Side-chain replacements in a minibinder directed at an SKP1-like protein

The target is a eukaryotic SKP1-like protein, a member of the family that supplies the adaptor subunit of SCF ubiquitin ligases.

Target sequence: MSEAASPVVKLRSSDAEMFEVPEEVAYQSLTIKNMIEDTGTEAAIPLPNVSAKILSKVIEYCKFHVAAEQKVEDKPAKGEEEVKNYDNEFVKVDQGTLFELILAANYLNIKSLLDLTCLTVANMIKGKTPEEIRKTFNIPNDFTPEEEEEVRRENQWAFE

Starting binder sequence: NKKEKEKEELKKLLKVFKIIAKRFLKLFKKSGSSGSGYEEKFEPIFKVLKYLISYLKKKLKKLQ

Co-folded model of the target and the binder:
């Protein structure tokens, strides 16, 4: 009677793939939660800027974290270690996928995922010179020496 | 073409770095008086992100 399963939310990716997730999982996204509160769950919620590949990973992340809430409440130290280990493995993805996850987490307003992925990029930047960072992110250096000097002077303080 | 593809990739990267910088700015301001060490950890990274944004903006302007 009172233990009814969570209602299901239908999500449609930018490439038209359908996903069904429990409402409590969908509520990890403030954007989706607001859409549900505005229009209900009868129709599928279109996510025009999140591909099926990326949405699948986001759903996996949200499912884990919803399930982990009870474990953290019951055994905080062990639960937090399990979440840390999961998160560390979750972001072991190629750079392009990592950037797509950042874009998706921002659009969907999933704070924990945004923080995790942003910190991951921060660690890729940490301790590197401007040239190393440009190489890391495949940013071509086709400025003239004068242009390079201008950019370097404007941002000298960032690398001191 | 190659120039248009390069421009799109740089726009995406610029958008990503702006998102990250905005998030770190909020964390930096919220923890401004914090004893956790987050400010010391995040401030140098935030400065680098500002450099990357400036660099990418100039590069996109050159490609126009």
């Amino acid at each position: 009677m009172s233990e009814a399963a969570s209602p299901v939310v239908k999500l449609r990716s930018s490439d038209a793939e359908m996903f069904e997730v429990p409402e409590e999982v969908a509520y990890q996204s403030l954007t989706i939660k607001n859409m549900i509160e505005d229009t209900g769950t009868e129709a599928a919620i279109p996510l025009p800027n999140v591909s099926a590949k990326i949405l699948s990973k986001v759903i996996e992340y949200c499912k884990f974290h919803v399930a982990a809430e009870q474990k953290v409440e019951d055994k905080p130290a062990k639960g937090e270690e399990e979440v840390k280990n999961y998160d560390n493995e979750f972001v072991k993805v190629d750079q392009g996928t990592l950037f797509e996850l950042i874009l998706a987490a921002n659009y969907l307003n999933i704070k924990s995922l945004l923080d995790l992925t942003c910190l991951t990029v921060a660690n890729m930047i940490k301790g590197k010179t401007p040239e190393e960072i440009r190489k890391t992110f495949n940013i071509p250096n086709d400025f003239t020496p004068e242009e390079e000097e201008e950019v370097r002077r404007e941002n000298q303080w960032a690398f001191e | 073409n190659k120039k248009e593809k390069e421009k799109e990739e740089l726009k995406k990267l610029l958008k990503v770095f702006k998102i990250i910088a905005k998030r770190f700015l909020k964390l930096f301001k919220k923890s401004g008086s914090s004893g956790s060490g987050y400010e010391e950890k995040f401030e140098p990274i935030f400065k680098v992100l500002k450099y990357l944004i400036s660099y990418l903006k100039k590069k996109l302007k050159k490609l126009q």

The site is a largely helical, hydrophobic surface in the target's C-terminal portion, running from Phe99 and Ile102 through Cys118 and Ile125 to Ile139, Phe143 and Trp157, with several acidic residues alongside. The 64-residue binder meets it with two helices. Residues numbered up to 64 below belong to the binder, and those from 99 onward to the target. All structures and outcomes described here are computed predictions, untested by experiment. Each round modifies the template, the best design so far, and is compared with it.

Round 1. Changing lysine 12 to glutamine, leucine 13 to valine and lysine 62 to glutamate is predicted to diminish binding greatly. In the template, Lys12 and Lys62 form salt bridges with target Glu100 and Glu147, and Leu13 rests on Phe99 and Ile139. The variant cannot be placed reliably, but lost charge pairs and reduced packing are plausible causes.

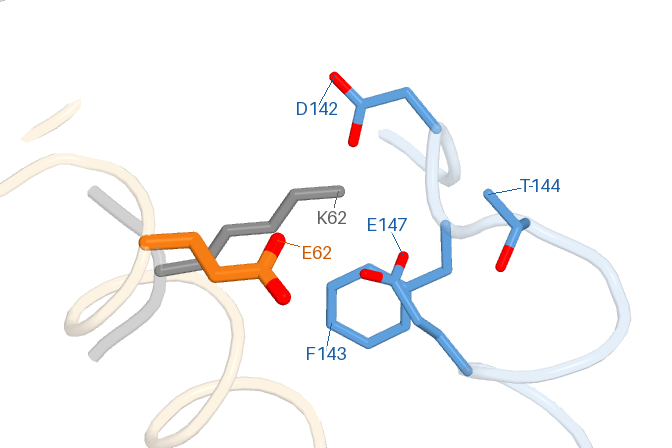
Lysine 62 to glutamate near target Asp142, Phe143 and Glu147, with the old side chain gray, the new one orange and target residues blue. Here and below, any dashes link polar atoms that lie close in one sampled model; the discussion ignores those that don't recur across predictions.

Round 2. Replacing lysine 15 with arginine leaves predicted binding essentially unchanged. Both long, positive side chains lie against target Leu103, and the template keeps lysine.

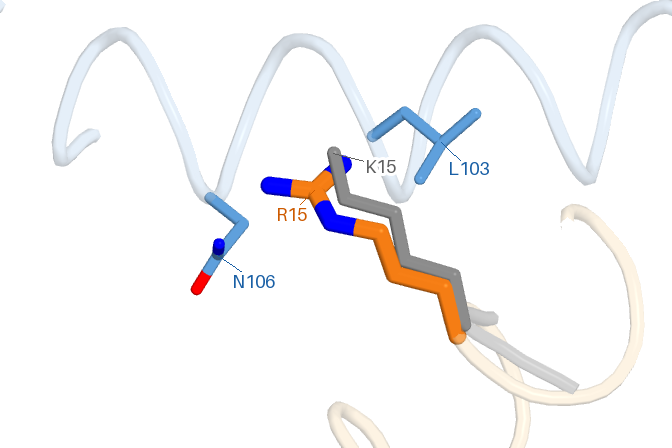
Lysine 15 to arginine beside target Leu103 and Asn106.

Round 3. Changing leucine 27 to methionine ranks higher and gives a new template. Leu27, in the first helix, has no consistent target contact, whereas the longer, flexible methionine reaches Asp115. Binder Ile45 also gains contact with target Ile125, so the benefit may come from broader packing.

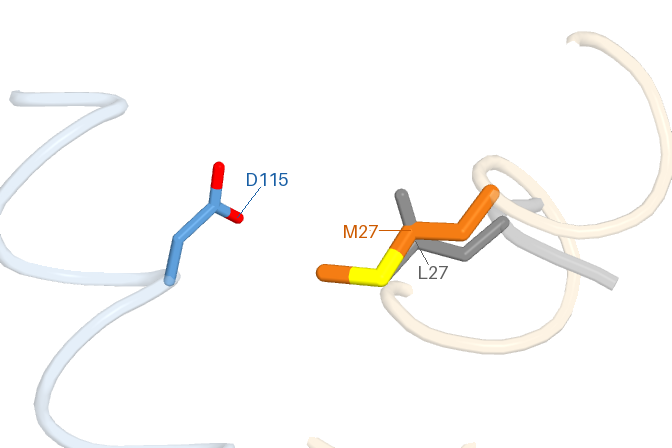
Leucine 27 to methionine beside target Asp115.

Round 4. For proline 44 to aspartate, the predicted effect is negative. Neither residue makes a lasting contact with the target from this second-helix position, so the contacts do not explain the loss.

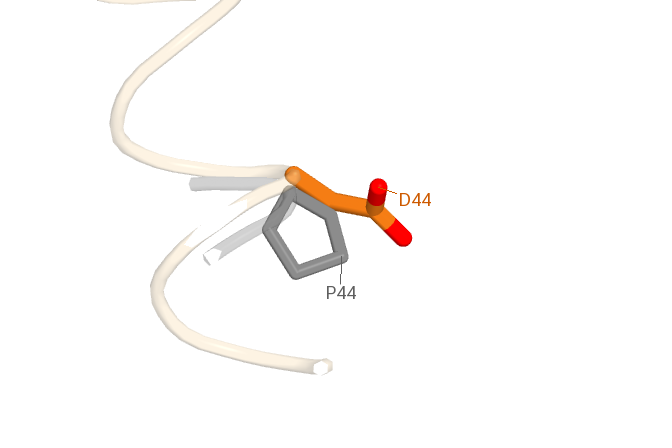
Proline 44 to aspartate, with no target residue near enough to be drawn.

Round 5. Changing phenylalanine 42 to leucine, leucine 52 to arginine and leucine 56 to alanine ranks far lower. The original residues touch target Leu119, Ile133 and Ile139 respectively, and the variant has no dependable binding geometry. Placing a charge against this nonpolar surface while shrinking two hydrophobic side chains probably undermines the second helix's fit.

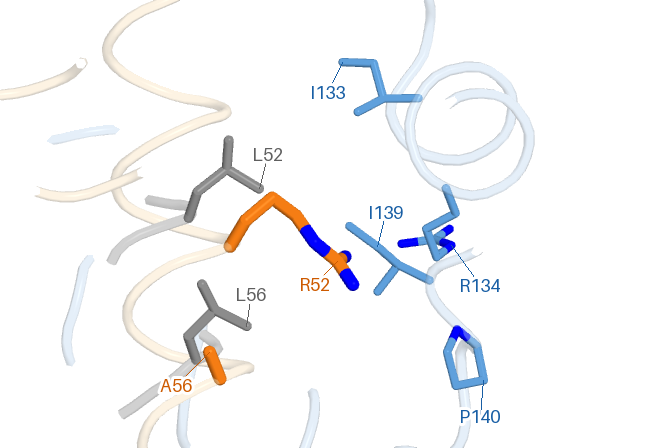
Leucine 52 to arginine and leucine 56 to alanine near target Ile133, Arg134 and Ile139.

Round 6. Predicted binding is about the same after changing lysine 30 to alanine. The replacement removes a positive charge near target Lys111, but any repulsion there appears minor, and the template stands.

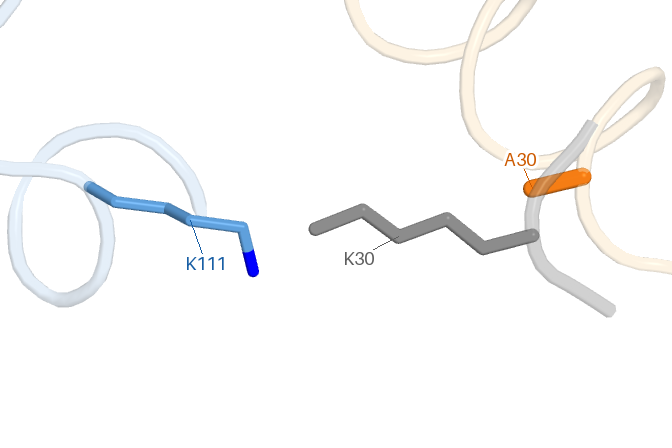
Lysine 30 to alanine near target Lys111.

Round 7. Valine 16 to alanine, valine 48 to alanine and lysine 58 to tyrosine together greatly reduce predicted binding. Ala16 keeps target Phe99 but loses Ile102 and Leu103, and Ala48 only grazes the surface where valine meets Ile125 and Phe159. Tyr58 trades a salt bridge with Glu154 for a hydrogen bond to Glu150. Thinner packing and the lost charge may both contribute.

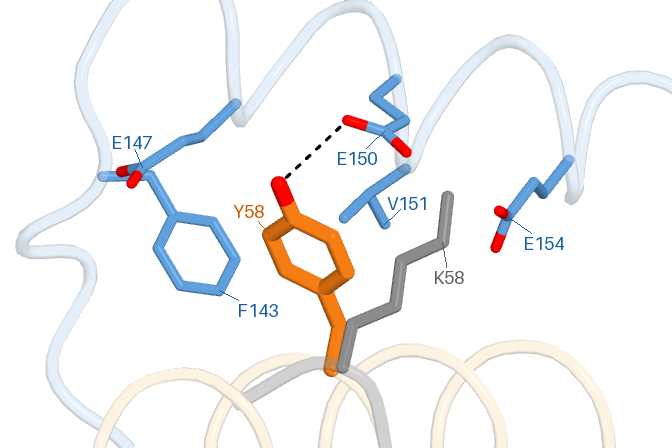
Lysine 58 to tyrosine among target Phe143, Glu150, Val151 and Glu154.

Round 8. Changing leucine 56 to phenylalanine is predicted to diminish binding. The ring still touches target Ile139, and binder Phe17 gains Phe99, but Leu13 loses Ile139 and Tyr55 loses Val151. The added bulk seems to disturb neighbouring packing.

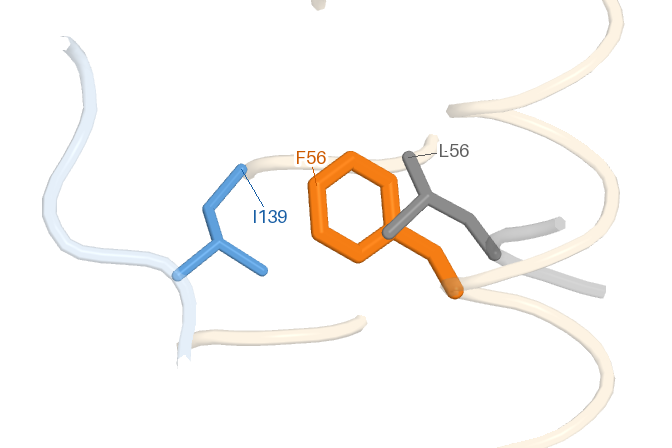
Leucine 56 to phenylalanine beside target Ile139.

Round 9. With glutamate 6 changed to histidine, isoleucine 19 to arginine and lysine 58 to methionine, the design ranks far lower. Its position on the target is uncertain. Arginine introduces charge where Ile19 lies against Ile102 and Asn106, and methionine cannot form the salt bridge to Glu154. These costs presumably outweigh any relief of repulsion between Glu6 and target Asp142.

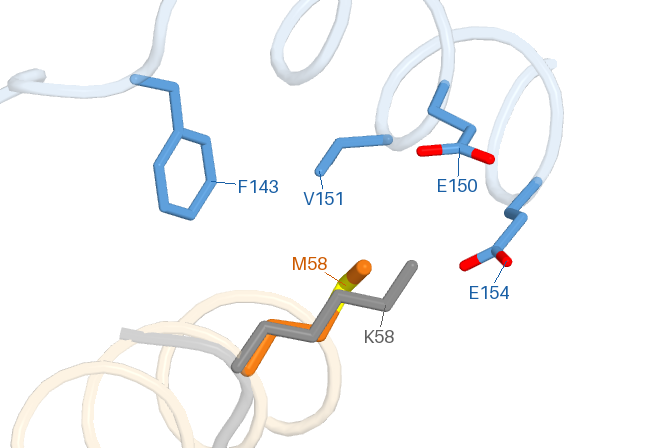
Lysine 58 to methionine among target Phe143, Glu150, Val151 and Glu154.

Round 10. Changing isoleucine 20 to threonine, valine 48 to glycine and tyrosine 51 to phenylalanine is predicted to boost binding, and all three enter the template. Thr20 keeps target Cys118 and Val121 but loses Ile102, Gly48 makes little contact, and Phe51 gives up the hydrogen bond to Arg134 while staying on Pro130 and Val151. However, binder Phe17 gains Val121, and Leu52 gains Ile125 and Phe137. The smaller side chains may let these neighbours settle closer, though no single replacement can be credited.

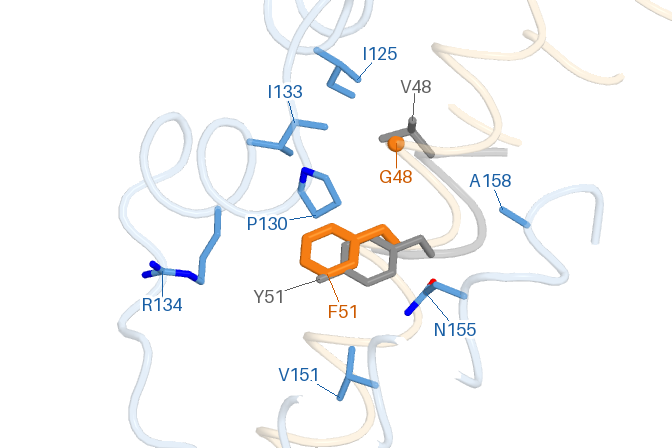
Tyrosine 51 to phenylalanine and valine 48 to glycine near target Ile125, Pro130, Ile133 and Arg134.

Round 11. Arginine 23 to tyrosine, phenylalanine 51 to tyrosine and leucine 52 to isoleucine leave predicted binding about level and are not retained. Tyr23 substitutes a hydrogen bond for the salt bridge to target Asp115, and Tyr51 again bonds to Arg134. Ile52 keeps Ile133 but exchanges Ile125 and Phe137 for Ile139. Gains and losses may cancel.

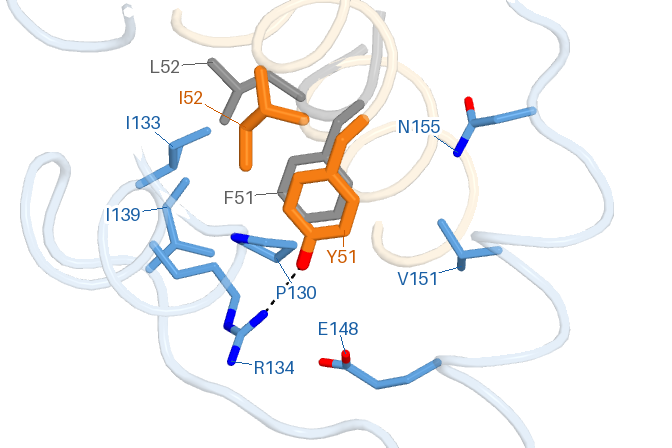
Phenylalanine 51 to tyrosine and leucine 52 to isoleucine near target Pro130, Ile133, Arg134 and Ile139.

Round 12. For valine 16 to aspartate, phenylalanine 24 to tryptophan and phenylalanine 51 to leucine, the predicted effect is strongly negative. No reliable complex emerges. Aspartate would bury a charge against target Phe99, Ile102 and Leu103, which is usually costly. A larger ring beside Leu119 and Ala122, and the loss of one beside Pro130, could also contribute.

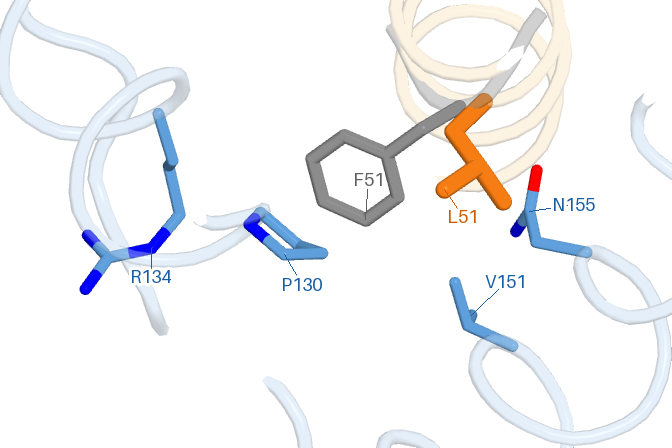
Phenylalanine 51 to leucine, superimposed on the template's pose, near target Pro130, Arg134, Val151 and Asn155.

Round 13. Changing threonine 20 to valine, phenylalanine 51 to tyrosine and lysine 58 to leucine ranks about level with the template, which is kept. Val20 touches target Cys118 and Val121 just as the similarly shaped threonine does. Tyr51 regains its bond to Arg134, perhaps offsetting the salt bridges to Glu150 and Glu154 lost at position 58, where leucine still lies against Phe143.

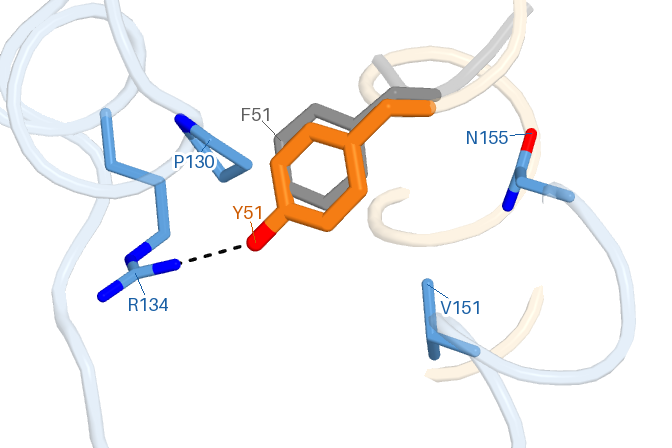
Phenylalanine 51 to tyrosine among target Pro130, Arg134, Val151 and Asn155.

Round 14. After changing lysine 12 to isoleucine, tyrosine 55 to glutamine and lysine 59 to leucine, predicted binding is sharply reduced. The salt bridges to target Glu100 and Asp142 disappear, as does the hydrogen bond from Lys59 to the Pro140 backbone. Gln55 bonds to Arg134 but loses Ile139 and Asn141. The result is consistent with a role for lysines along the acidic margins, without isolating it.

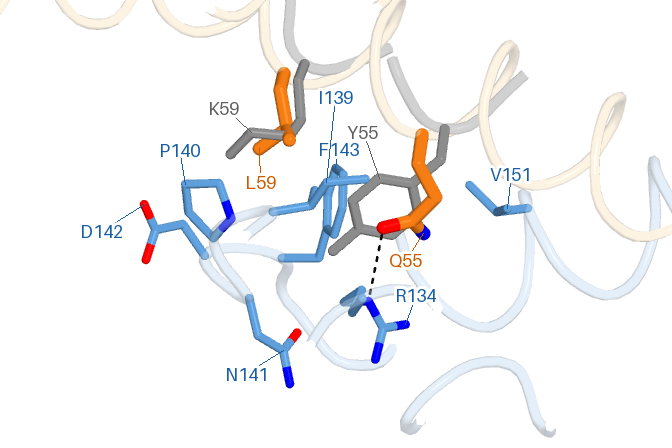
Tyrosine 55 to glutamine and lysine 59 to leucine near target Arg134 and the loop from Ile139 to Phe143.

Round 15. Arginine 23 to threonine, phenylalanine 24 to isoleucine and lysine 26 to arginine improve predicted binding and are carried forward together. Thr23 sits against target Leu114, Asp115 and Cys118, and Ile24 preserves the contacts with Leu119 and Ala122. Arg26, unlike the lysine before it, reaches the target and takes over the Asp115 salt bridge, although it lies near Lys111. Binder Phe51 also gains Arg134. Compact residues on the surface, with the charge supplied from one turn away, may suit this patch better.

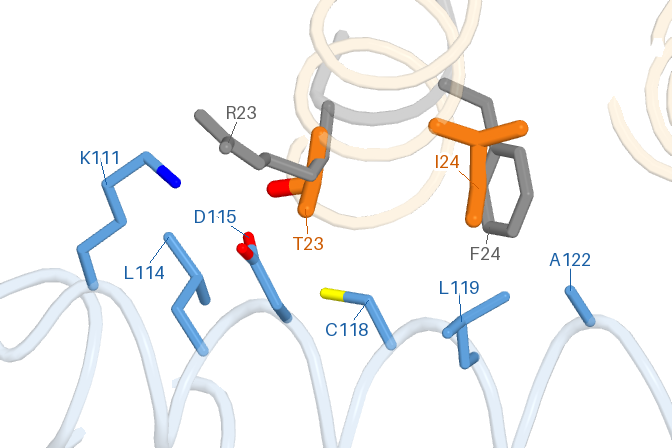
Arginine 23 to threonine and phenylalanine 24 to isoleucine near target Leu114, Asp115, Cys118, Leu119 and Ala122.

Round 16. Changing lysine 30 to arginine, leucine 49 to valine and tyrosine 55 to threonine has a roughly neutral predicted effect, and the template stands. Arg30 approaches target Lys111, Val49 scarcely reaches Ile125, Thr55 retains only Phe143, and Leu56 loses Ile139. The contacts do not explain why these losses cost so little.

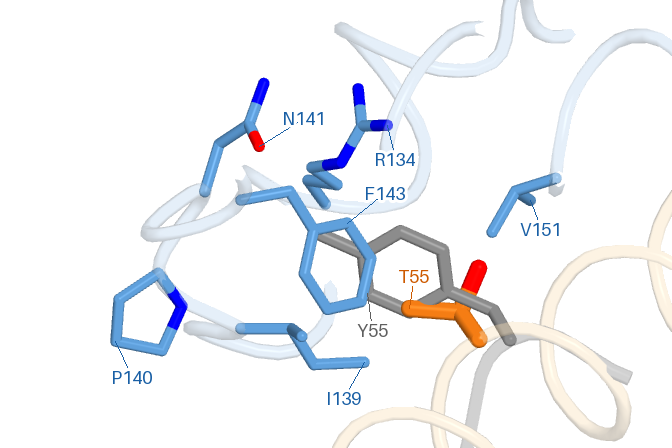
Tyrosine 55 to threonine near target Arg134, Ile139, Asn141 and Phe143.

Round 17. With isoleucine 19 changed to valine, lysine 50 to glutamate and tyrosine 55 to leucine, predicted binding is essentially unchanged, so none is adopted. Val19 still meets target Ile102 and Asn106, and Glu50 still lies against Trp157. Leu55 keeps the tyrosine's packing partners without its hydrogen bond to Asn141, suggesting that this bond is dispensable.

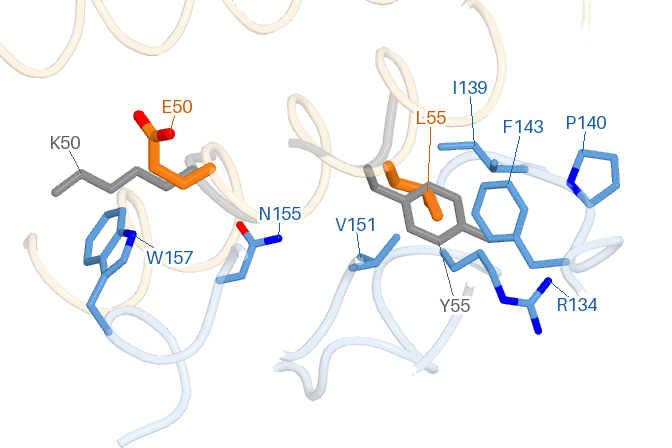
Tyrosine 55 to leucine and lysine 50 to glutamate near target Arg134, Ile139, Phe143 and Trp157.

Round 18. Lysine 47 to arginine ranks about the same and is not retained. Arginine gains a hydrogen bond to the backbone of target Ala158 but loses contact with Trp157, apparently an even exchange.

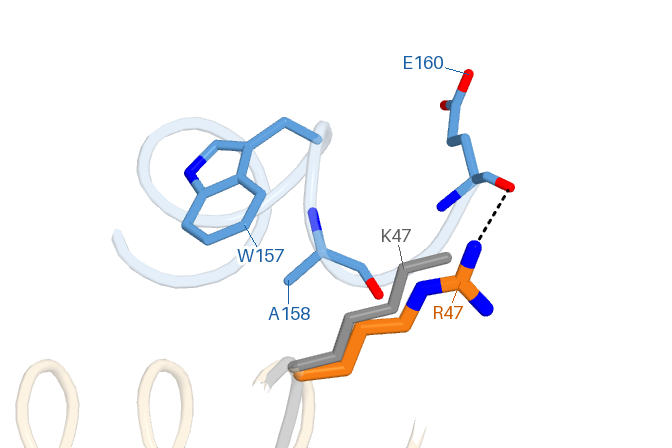
Lysine 47 to arginine near target Trp157, Ala158 and Glu160.

Round 19. Changing isoleucine 19 to proline, isoleucine 24 to valine and methionine 27 to proline is predicted to diminish binding severely. Pro19 loses target Ile102, Val24 only brushes Leu119 and Ala122, and Pro27 no longer engages Asp115 or Leu119. Binder Lys15, Thr23 and Arg26 also lose contacts. Because proline cannot donate a backbone hydrogen bond, distortion of the first helix is a likely cause.

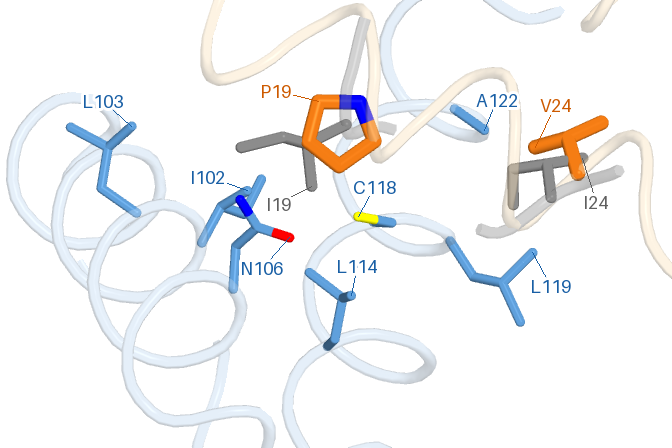
Isoleucine 19 to proline and isoleucine 24 to valine near target Ile102, Asn106, Leu119 and Ala122.

The best design is the template from round 15, which ranks far higher than the start and has a confidently predicted interface. It carries Met27 from round 3, Thr20, Gly48 and Phe51 from round 10, and Thr23, Ile24 and Arg26 from round 15.

Final binder sequence: NKKEKEKEELKKLLKVFKITAKTILRMFKKSGSSGSGYEEKFEPIFKGLKFLISYLKKKLKKLQ

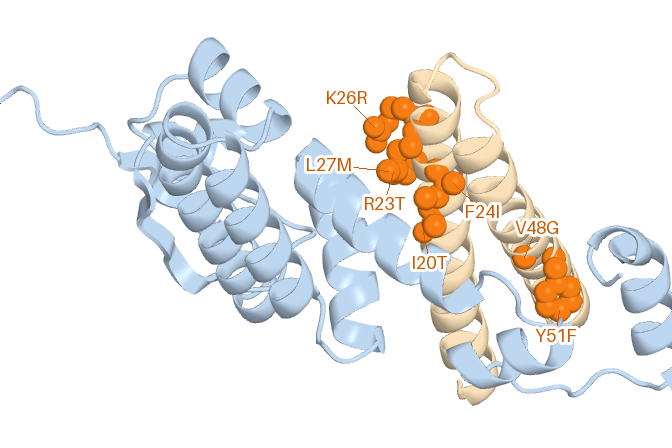
The final complex, with the target pale blue, the binder pale orange and side chains that differ from the start shown as orange spheres.

Against this target, the predictions favor two intact helices presenting a mostly hydrophobic face of moderate bulk. On the first, binder positions 16 and 19 suit branched aliphatic residues facing target Ile102 and its neighbours. Compact residues at 20, 23 and 24 cover the stretch from Leu114 to Ala122, and methionine at 27, the only individually isolated gain, extends that contact. On the second, the favored pattern is an aromatic ring at 51 against Pro130 and leucines at 52 and 56 against Ile133 and Ile139. Position 48 can be as small as glycine, and 55 tolerates leucine or threonine, at least in the combinations tried.

Around this core, the predictions favor positive side chains at binder positions 12, 26, 58, 59 and 62, facing target Glu100, Asp115, Glu150, Asp142 and Glu147 respectively, although leucine at 58 is tolerated in one combination. Single replacements argue against phenylalanine at 56 and aspartate at 44. Combined replacements argue, less directly, against charges at 16, 19 or 52, prolines within the first helix, and the removal of salt-bridging lysines from both helices at once.